Biochemist: The target is a putative bacterial toxin-antitoxin system toxin component of the PIN family.

Target sequence: MIRAIIDTNVLMSGIFWSGMPAKILDAWQEKKIKVVISPDILEEYTRVSKILSKKYSGVDIMPIIDLITIYSELFTPQPLPTSVSRDPDDDKFLALAIAANCKIIITGDRDLLDIQNYAGVTCIKPIDFIKLYLEKK

Starting antibody Fv: VH: QVQLVQSGAEVKKPGASVKVSCKGSGYTFSDYAIHWVRQAPGQRLEWIGEINLSDLDIKYNQKFKGRVTLTVDISASTAYMELSSLRSEDTAVYYCARAIGLVGMDIWGQGTLVTVSS VL: DVVMTQSPLSLPVTPGEPASISCRSSQSIVGGLSSLRFNWYLQKPGQSPQLLIYGISFRFSGVPDRFSGSGSGTDFTLKISRVEAEDVGVYYCMQRTLTSTTFGQGTKVEIK

Predicted starting complex, target first:
């Protein structure tokens, strides 16, 4: 079981739409992945899910967010000693990776992808994660 | 608002083909999968297949593999299901449905009756 | 292929009384996010199907709270706490895998 952090846009894309993010969530359903979260990341998941649920009226995904919370590993990280990403909101994913000893962040965000191996952490696109970790088994 | 509108009823002879269209409106068509489901008179719902519009991945029910082709014209917001080598057992109402990822088929078309008679 | 077996296939009901529909799957749903692979649909007379319950127990938007779903493993149940006349129709359980989607036979709910 591979431990990974999933950025918010990848998670929401996997919940609402089809494509490579949806295949990440399939692997989670098959117990090939264990997702790692923090209170800050869960707050962001909740906030963005409410925005998207309003945009696509008649669709409430909060039960899915609750289910995700139950089946994830929760850590409360210390803030990074200095800002690492160009977007300070992205530093919480790196802080979690360090606190949880989780070596993989699955993201499409260029600010995270441009960070080359911070503290042994690999930021990787969904398609590349599938190729390197799911299809080689 | 958000809707799927299907092409009209078809009457076909055995051995022919039929192509049913499904036009989406009121939402970003390419963000979702389109499923095809049929229902013969008095029978259960039967899944035919799905097309993932973001990467054009297609899955077919093995029962129909070789006879069914799912295609899409994204610029026209229209999905198509073509079923070949028709038999009387293919007489059914054919539905298209939009799927929201982990939630399910939330928007269904009105159905298209296809009648196969000799 | 997954086989979904519903019981009963016909369910005559009296308005105001509870109703229960069972669905058994040939493929177990084992915990976690796998529960999101199991849905209930309702097809009212003369209408297209509509999503009722997703993820075993989550009511879709606009579904009254008299509907509830439960279950695990291979056994799933849809309950209606107090049946109303508008609840008539055919109820289908559905399970999806990575490669396919399968519906049960349907349970026709009708007023006695």
């Amino acid at each position: 079981m591979i431990r990974a952090i999933i950025d918010t846009n990848v998670l929401m894309s996997g919940i609402f739409w089809s494509g490579m993010p949806a295949k990440i969530l399939d692997a989670w359903q098959e117990k090939k992945i264990k997702v790692v979260i923090s209170p800050d990341i869960l707050e962001e998941y909740t906030r963005v899910s409410k925005i998207l649920s309003k945009k696509y009226s008649g669709v409430d995904i909060m039960p899915i967010i609750d289910l995700i919370t139950i089946y994830s590993e929760l850590f409360t990280p210390q803030p990074l000693p200095t800002s690492v990403s160009r977007d300070p909101d992205d530093d919480k994913f790196l802080a979690l990776a360090i606190a949880a000893n989780c070596k993989i962040i699955i993201t499409g965000d260029r600010d995270l992808l441009d960070i080359q191996n911070y503290a042994g952490v690999t930021c990787i696109k969904p398609i590349d994660f599938i190729k390197l970790y799911l299809e080689k088994k | 608002q958000v809707q799927l509108v299907q092409s009209g009823a078809e009457v076909k002879k055995p051995g022919a083909s039929v192509k049913v269209s499904c036009k989406g409106s009121g939402y970003t068509f390419s963000d979702y999968a389109i499923h095809w489901v049929r229902q013969a008179p008095g029978q259960r719902l039967e899944w035919i297949g799905e097309i993932n519009l973001s990467d054009l991945d297609i899955k077919y029910n093995q029962k129909f593999k070789g006879r069914v082709t799912l295609t899409v014209d994204i610029s026209a917001s229209t999905a198509y299901m073509e079923l070949s080598s028709l038999r009387s057992e293919d007489t059914a109402v054919y539905y298209c449905a939009r799927a929201i990822g982990l939630v399910g088929m939330d928007i269904w078309g009105q159905g298209t009756l296809v009648t196969v008679s000799s | 292929d997954v086989v979904m077996t519903q019981s009963p296939l016909s369910l005559p009901v009296t308005p105001g009384e509870p109703a229960s529909i069972s669905c058994r799957s040939s493929q177990s749903i084992v915990g976690g996010l796998s529960s999101l692979r199991f849905n209930w649909y309702l097809q009212k007379p003369g209408q297209s199907p509509q999503l009722l319950i997703y993820g075993i127990s989550f009511r879709f938007s606009g579904v009254p709270d008299r509907f509830s779903g439960s279950g695990s493993g291979t056994d799933f149940t849809l309950k209606i706490s107090r049946v109303e006349a508008e609840d008539v129709g055919v109820y289908y359980c559905m399970q999806r895998t990575l490669t396919s989607t399968t519906f049960g036979q349907g349970t026709k709910v009708e007023i006695k």

Structural biologist: Nothing here is measured in a lab; every structure and effect is a computed prediction.

Biochemist: Numbering each chain sequentially, with target residues unprefixed, what does H:S54L + L:L33V do in the first round?

Structural biologist: It is expected to reduce affinity. H:S54 hydrogen-bonds to the backbone of S18 and G19, whereas leucine, lacking a hydroxyl, only rests against G19. The shorter L:V33 keeps W28 and Q29 but trades L67 for Y71. The start remains the running best.

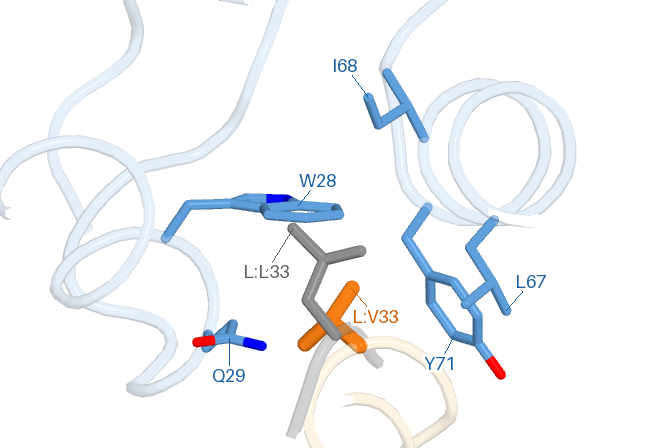
L:L33V beside target W28, Q29, L67, I68 and Y71, with the old side chain gray, the new one orange and target residues blue. Dashes in these pictures mark polar contacts in a single prediction; only those that persist from model to model count as bonds in the text.

Biochemist: What about H:Y32T + L:F58Y + L:S61N?

Structural biologist: Reduced affinity is expected. H:Y32 loses its ring contact with W17, and L:Y58 holds P63 but not L67. L:N61 adds contact with S57 and a backbone hydrogen bond to G58, apparently too little compensation.

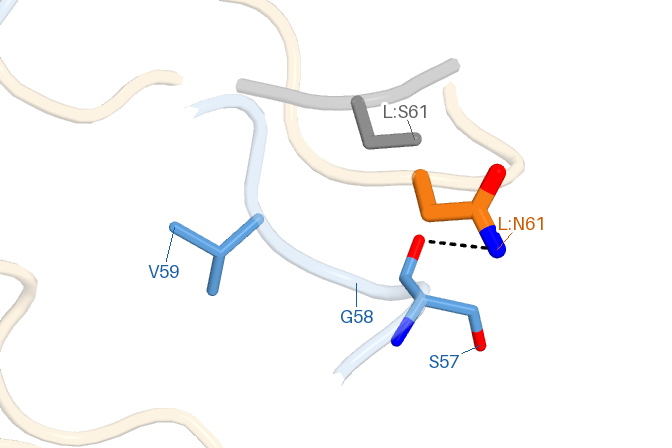
L:S61N beside target S57, G58 and V59.

Biochemist: And H:L102T + H:D106G + L:S35T?

Structural biologist: That is expected to reduce affinity sharply. No reliable binding mode emerges, so the new contacts are unknown. H:L102 normally nestles against I15, L25 and I64, a greasy patch that probably suits small, polar threonine poorly. The other two positions had little target contact.

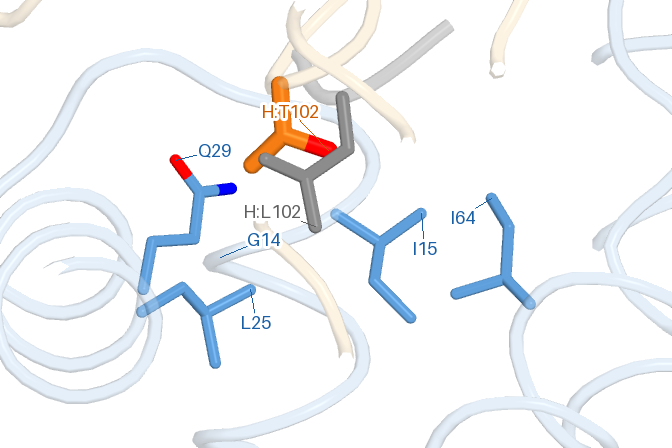
H:L102T with target G14, I15, L25, Q29 and I64.

Biochemist: How does H:G101T + H:D106Y + L:L36F fare?

Structural biologist: A large reduction in affinity is expected, and the antibody cannot be placed with confidence. H:G101 skims G14 through W17, where a side chain may not fit, and L:L36 lies against I64 and L67. Crowding is plausible, since all three substitutions add bulk.

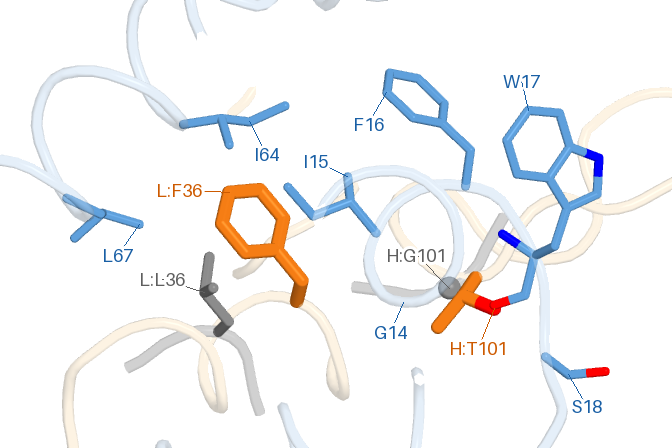
H:G101T and L:L36F with target G14 through S18, I64 and L67.

Biochemist: What follows from H:N52I + H:D55S + H:D57R + L:S61E?

Structural biologist: Expected affinity falls steeply, with no trustworthy structure to inspect. Isoleucine cannot reproduce the side-chain hydrogen bond from H:N52 to S18. Replacing two aspartates near K23, one with arginine, may also repel that lysine. L:S61 previously touched G58.

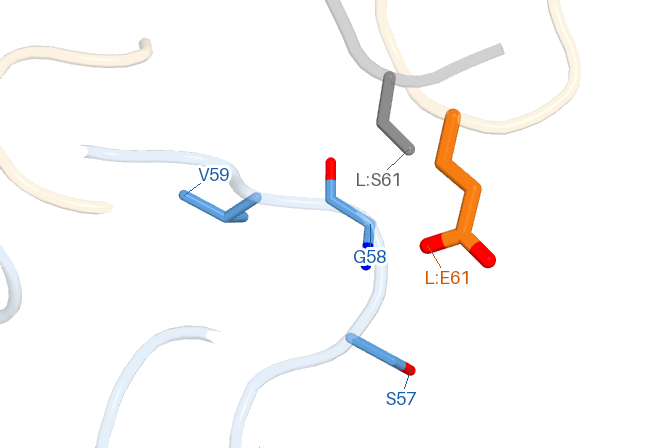
L:S61E with target S57, G58 and V59.

Biochemist: And the round with H:I100L + H:V103I?

Structural biologist: This pair is expected to enhance affinity and becomes the running best. H:L100 keeps F16 but leaves V59, which H:I103 now grazes along with I61 and I64. Hydrogen bonds appear from H:Y32 to W17 and from the L:L33 backbone to Q29, though some other contacts go. Reshaping CDR-H3 may help neighboring loops settle.

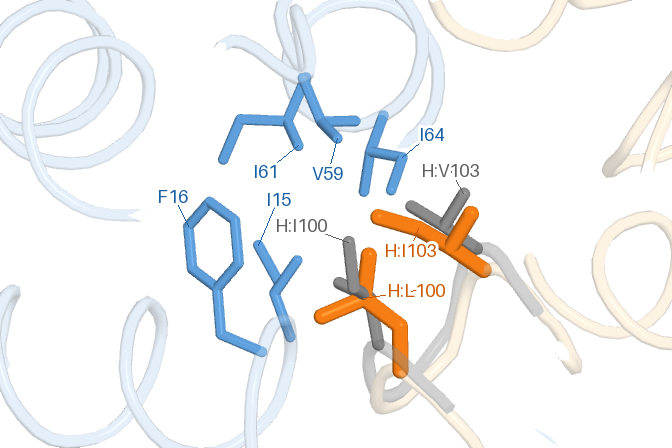
H:I100L and H:V103I beside target I15, F16, V59, I61 and I64.

Biochemist: What does H:D31N + H:N52D + H:L100M do on that background?

Structural biologist: Enhanced affinity is expected, so all three carry forward. H:N31 keeps the same contacts with W17 and S18. H:D52 still bonds to S18, adding the G19 backbone and a salt bridge to K23, while flexible H:M100 reaches both F16 and V59. Their contributions cannot be separated.

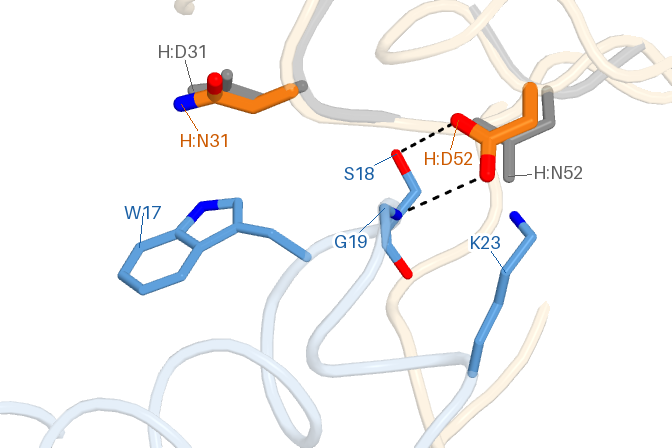
H:D31N and H:N52D beside target W17, S18, G19 and K23.

Biochemist: How about H:D52P + H:L102I + L:L36K + L:R96L?

Structural biologist: It is expected to reduce affinity greatly, and the antibody shifts on the target. H:P52 loses S18, G19 and K23, and H:I102 retains only I64. Charged L:K36 leaves hydrophobic I64 and L67, while L:L96 forfeits arginine's salt bridge to D26 and hydrogen bond to Q29.

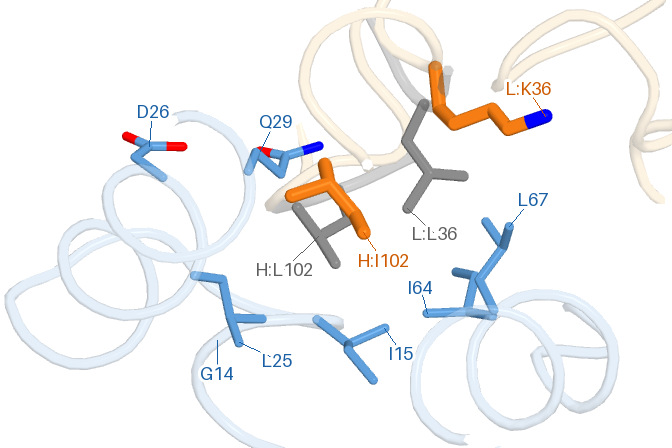
H:L102I and L:L36K with target residues including I15, L25, I64 and L67.

Biochemist: What happens with H:N31W + L:G32L?

Structural biologist: Affinity is expected to drop. H:W31 preserves the W17 and S18 contacts, and L:L32 meets W28 and Y71, where glycine only brushed Y71. However, L:L33 loses its backbone bond to Q29 and L:R37 its packing against E30, so added bulk may disturb CDR-L1.

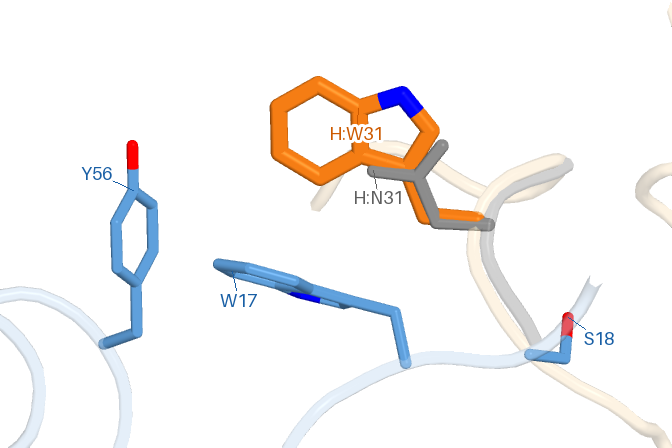
H:N31W beside target W17, S18 and Y56.

Biochemist: And H:Y32L + H:L102I + L:R37K + L:F58M?

Structural biologist: Together they are expected to reduce affinity markedly. H:L32 touches W17 but loses the hydrogen bonds to it and S18, and H:I102 loses I64. L:K37 keeps the E30 salt bridge but not the bonds to D26 and Q29, perhaps because lysine cannot span several partners as arginine does. L:M58 retains P63 and L67.

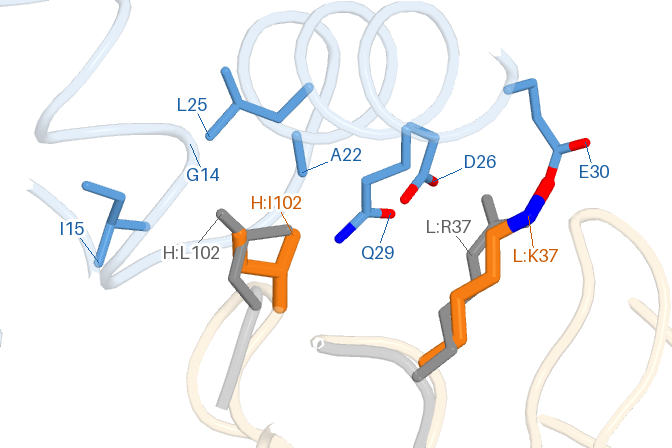
H:L102I and L:R37K with target residues including I15, L25, D26, Q29 and E30.

Biochemist: Where does H:D52N + H:A99Q + H:M100L + L:V30D land?

Structural biologist: It is expected to enhance affinity, making it the running best. H:N52 bonds to the S18 backbone, giving up G19 and K23, and H:L100 keeps only V59. H:Q99 newly grazes S18, while L:D30, like valine, hardly reaches K31. H:A33 and H:S54 gain bonds to S18 as other bonds disappear, so the contacts do not clearly explain the gain.

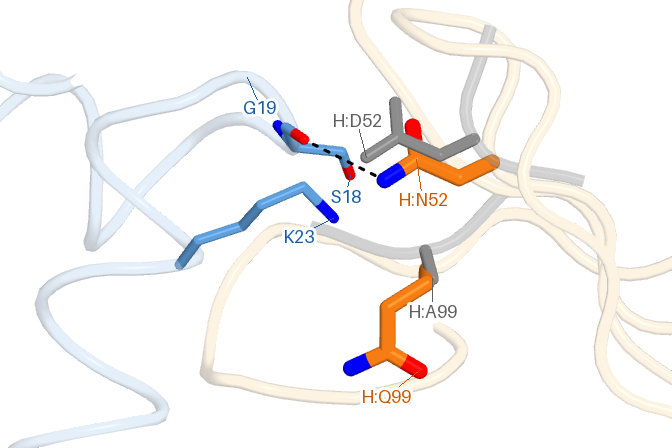
H:D52N and H:A99Q with target S18, G19 and K23.

Biochemist: What about H:N52D + L:L36F?

Structural biologist: The expectation is reduced affinity. H:D52 bonds to the side chain of S18 instead of its backbone, and nearby hydrogen bonds rearrange. L:F36 keeps I64 and L67, but H:L102 loses L25, possibly because the larger ring alters the fit.

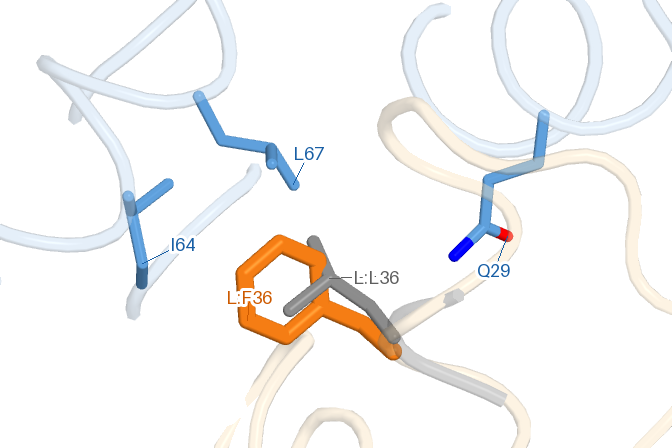
L:L36F beside target Q29, I64 and L67.

Biochemist: How does H:Y32K + L:L98R compare?

Structural biologist: These substitutions are expected to reduce affinity. H:K32 only brushes W17, losing tyrosine's packing and hydrogen bond. L:R98 gains a salt bridge to E30 but gives up leucine's contact with D26.

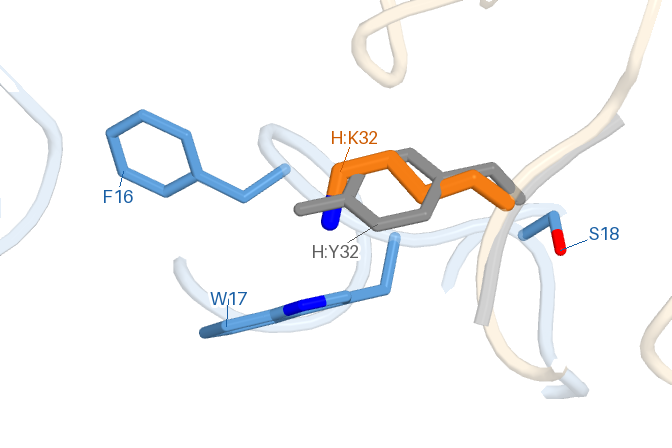
H:Y32K beside target F16, W17 and S18.

Biochemist: And H:N52D + L:S35V?

Structural biologist: Predicted affinity is essentially unchanged, and the running best stands. H:D52 again switches to the S18 side chain, while L:V35 sits against L67, which serine scarcely reached. This hints that L:L36F was the liability in the earlier pairing with H:N52D, although valine could be masking a cost of aspartate.

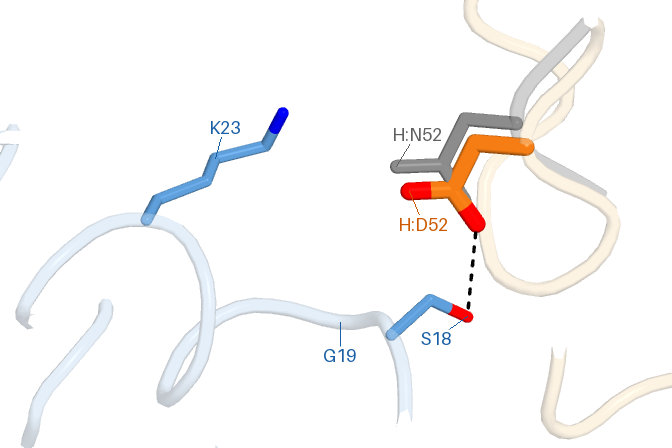
H:N52D beside target S18, G19 and K23.

Biochemist: Which design is best overall?

Structural biologist: The one carrying H:D31N + H:A99Q + H:I100L + H:V103I + L:V30D, a combination expected to enhance affinity greatly over the start, with a confidently modelled interface.

Its sequence: VH: QVQLVQSGAEVKKPGASVKVSCKGSGYTFSNYAIHWVRQAPGQRLEWIGEINLSDLDIKYNQKFKGRVTLTVDISASTAYMELSSLRSEDTAVYYCARQLGLIGMDIWGQGTLVTVSS VL: DVVMTQSPLSLPVTPGEPASISCRSSQSIDGGLSSLRFNWYLQKPGQSPQLLIYGISFRFSGVPDRFSGSGSGTDFTLKISRVEAEDVGVYYCMQRTLTSTTFGQGTKVEIK

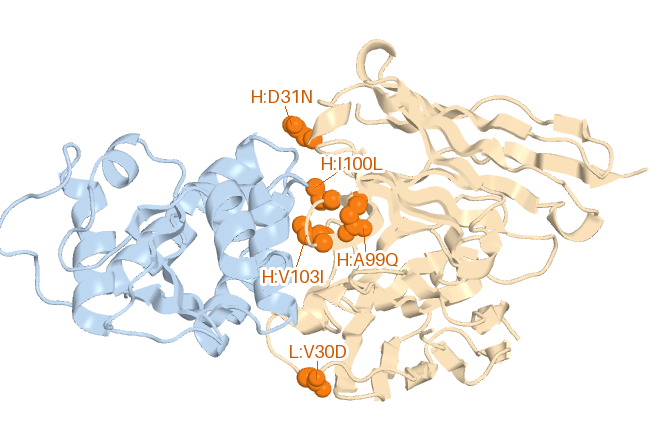
The whole final complex, target pale blue and binder pale orange, with side chains that differ from the start as orange spheres.

Biochemist: So what does this target want from a binder?

Structural biologist: Since substitutions came in groups, the preferences are inferred. The predictions favor well-fitted hydrophobic side chains: leucine at H:102 against I15 and L25, at L:36 against I64 and L67, and at L:33 against W28, L67 and I68. They also favor phenylalanine at L:58 over P63 and L67, and leucine or methionine at H:100 near V59.

Around W17 and S18, they favor tyrosine at H:32 and compact hydrogen-bonding residues, namely asparagine or aspartate at H:52 and serine at H:54, with backbone bonds from H:G101 to F16 and H:L102 to I15. Matching charges complete the site, with H:D55 facing K23 and L:R37 engaging E30 as well as Q29.

They disfavor combinations that add bulk at H:101, replace H:L102 even with isoleucine, remove the H:Y32 ring, put nonpolar residues at H:52 or H:54, or bring charge or an aromatic ring to L:36.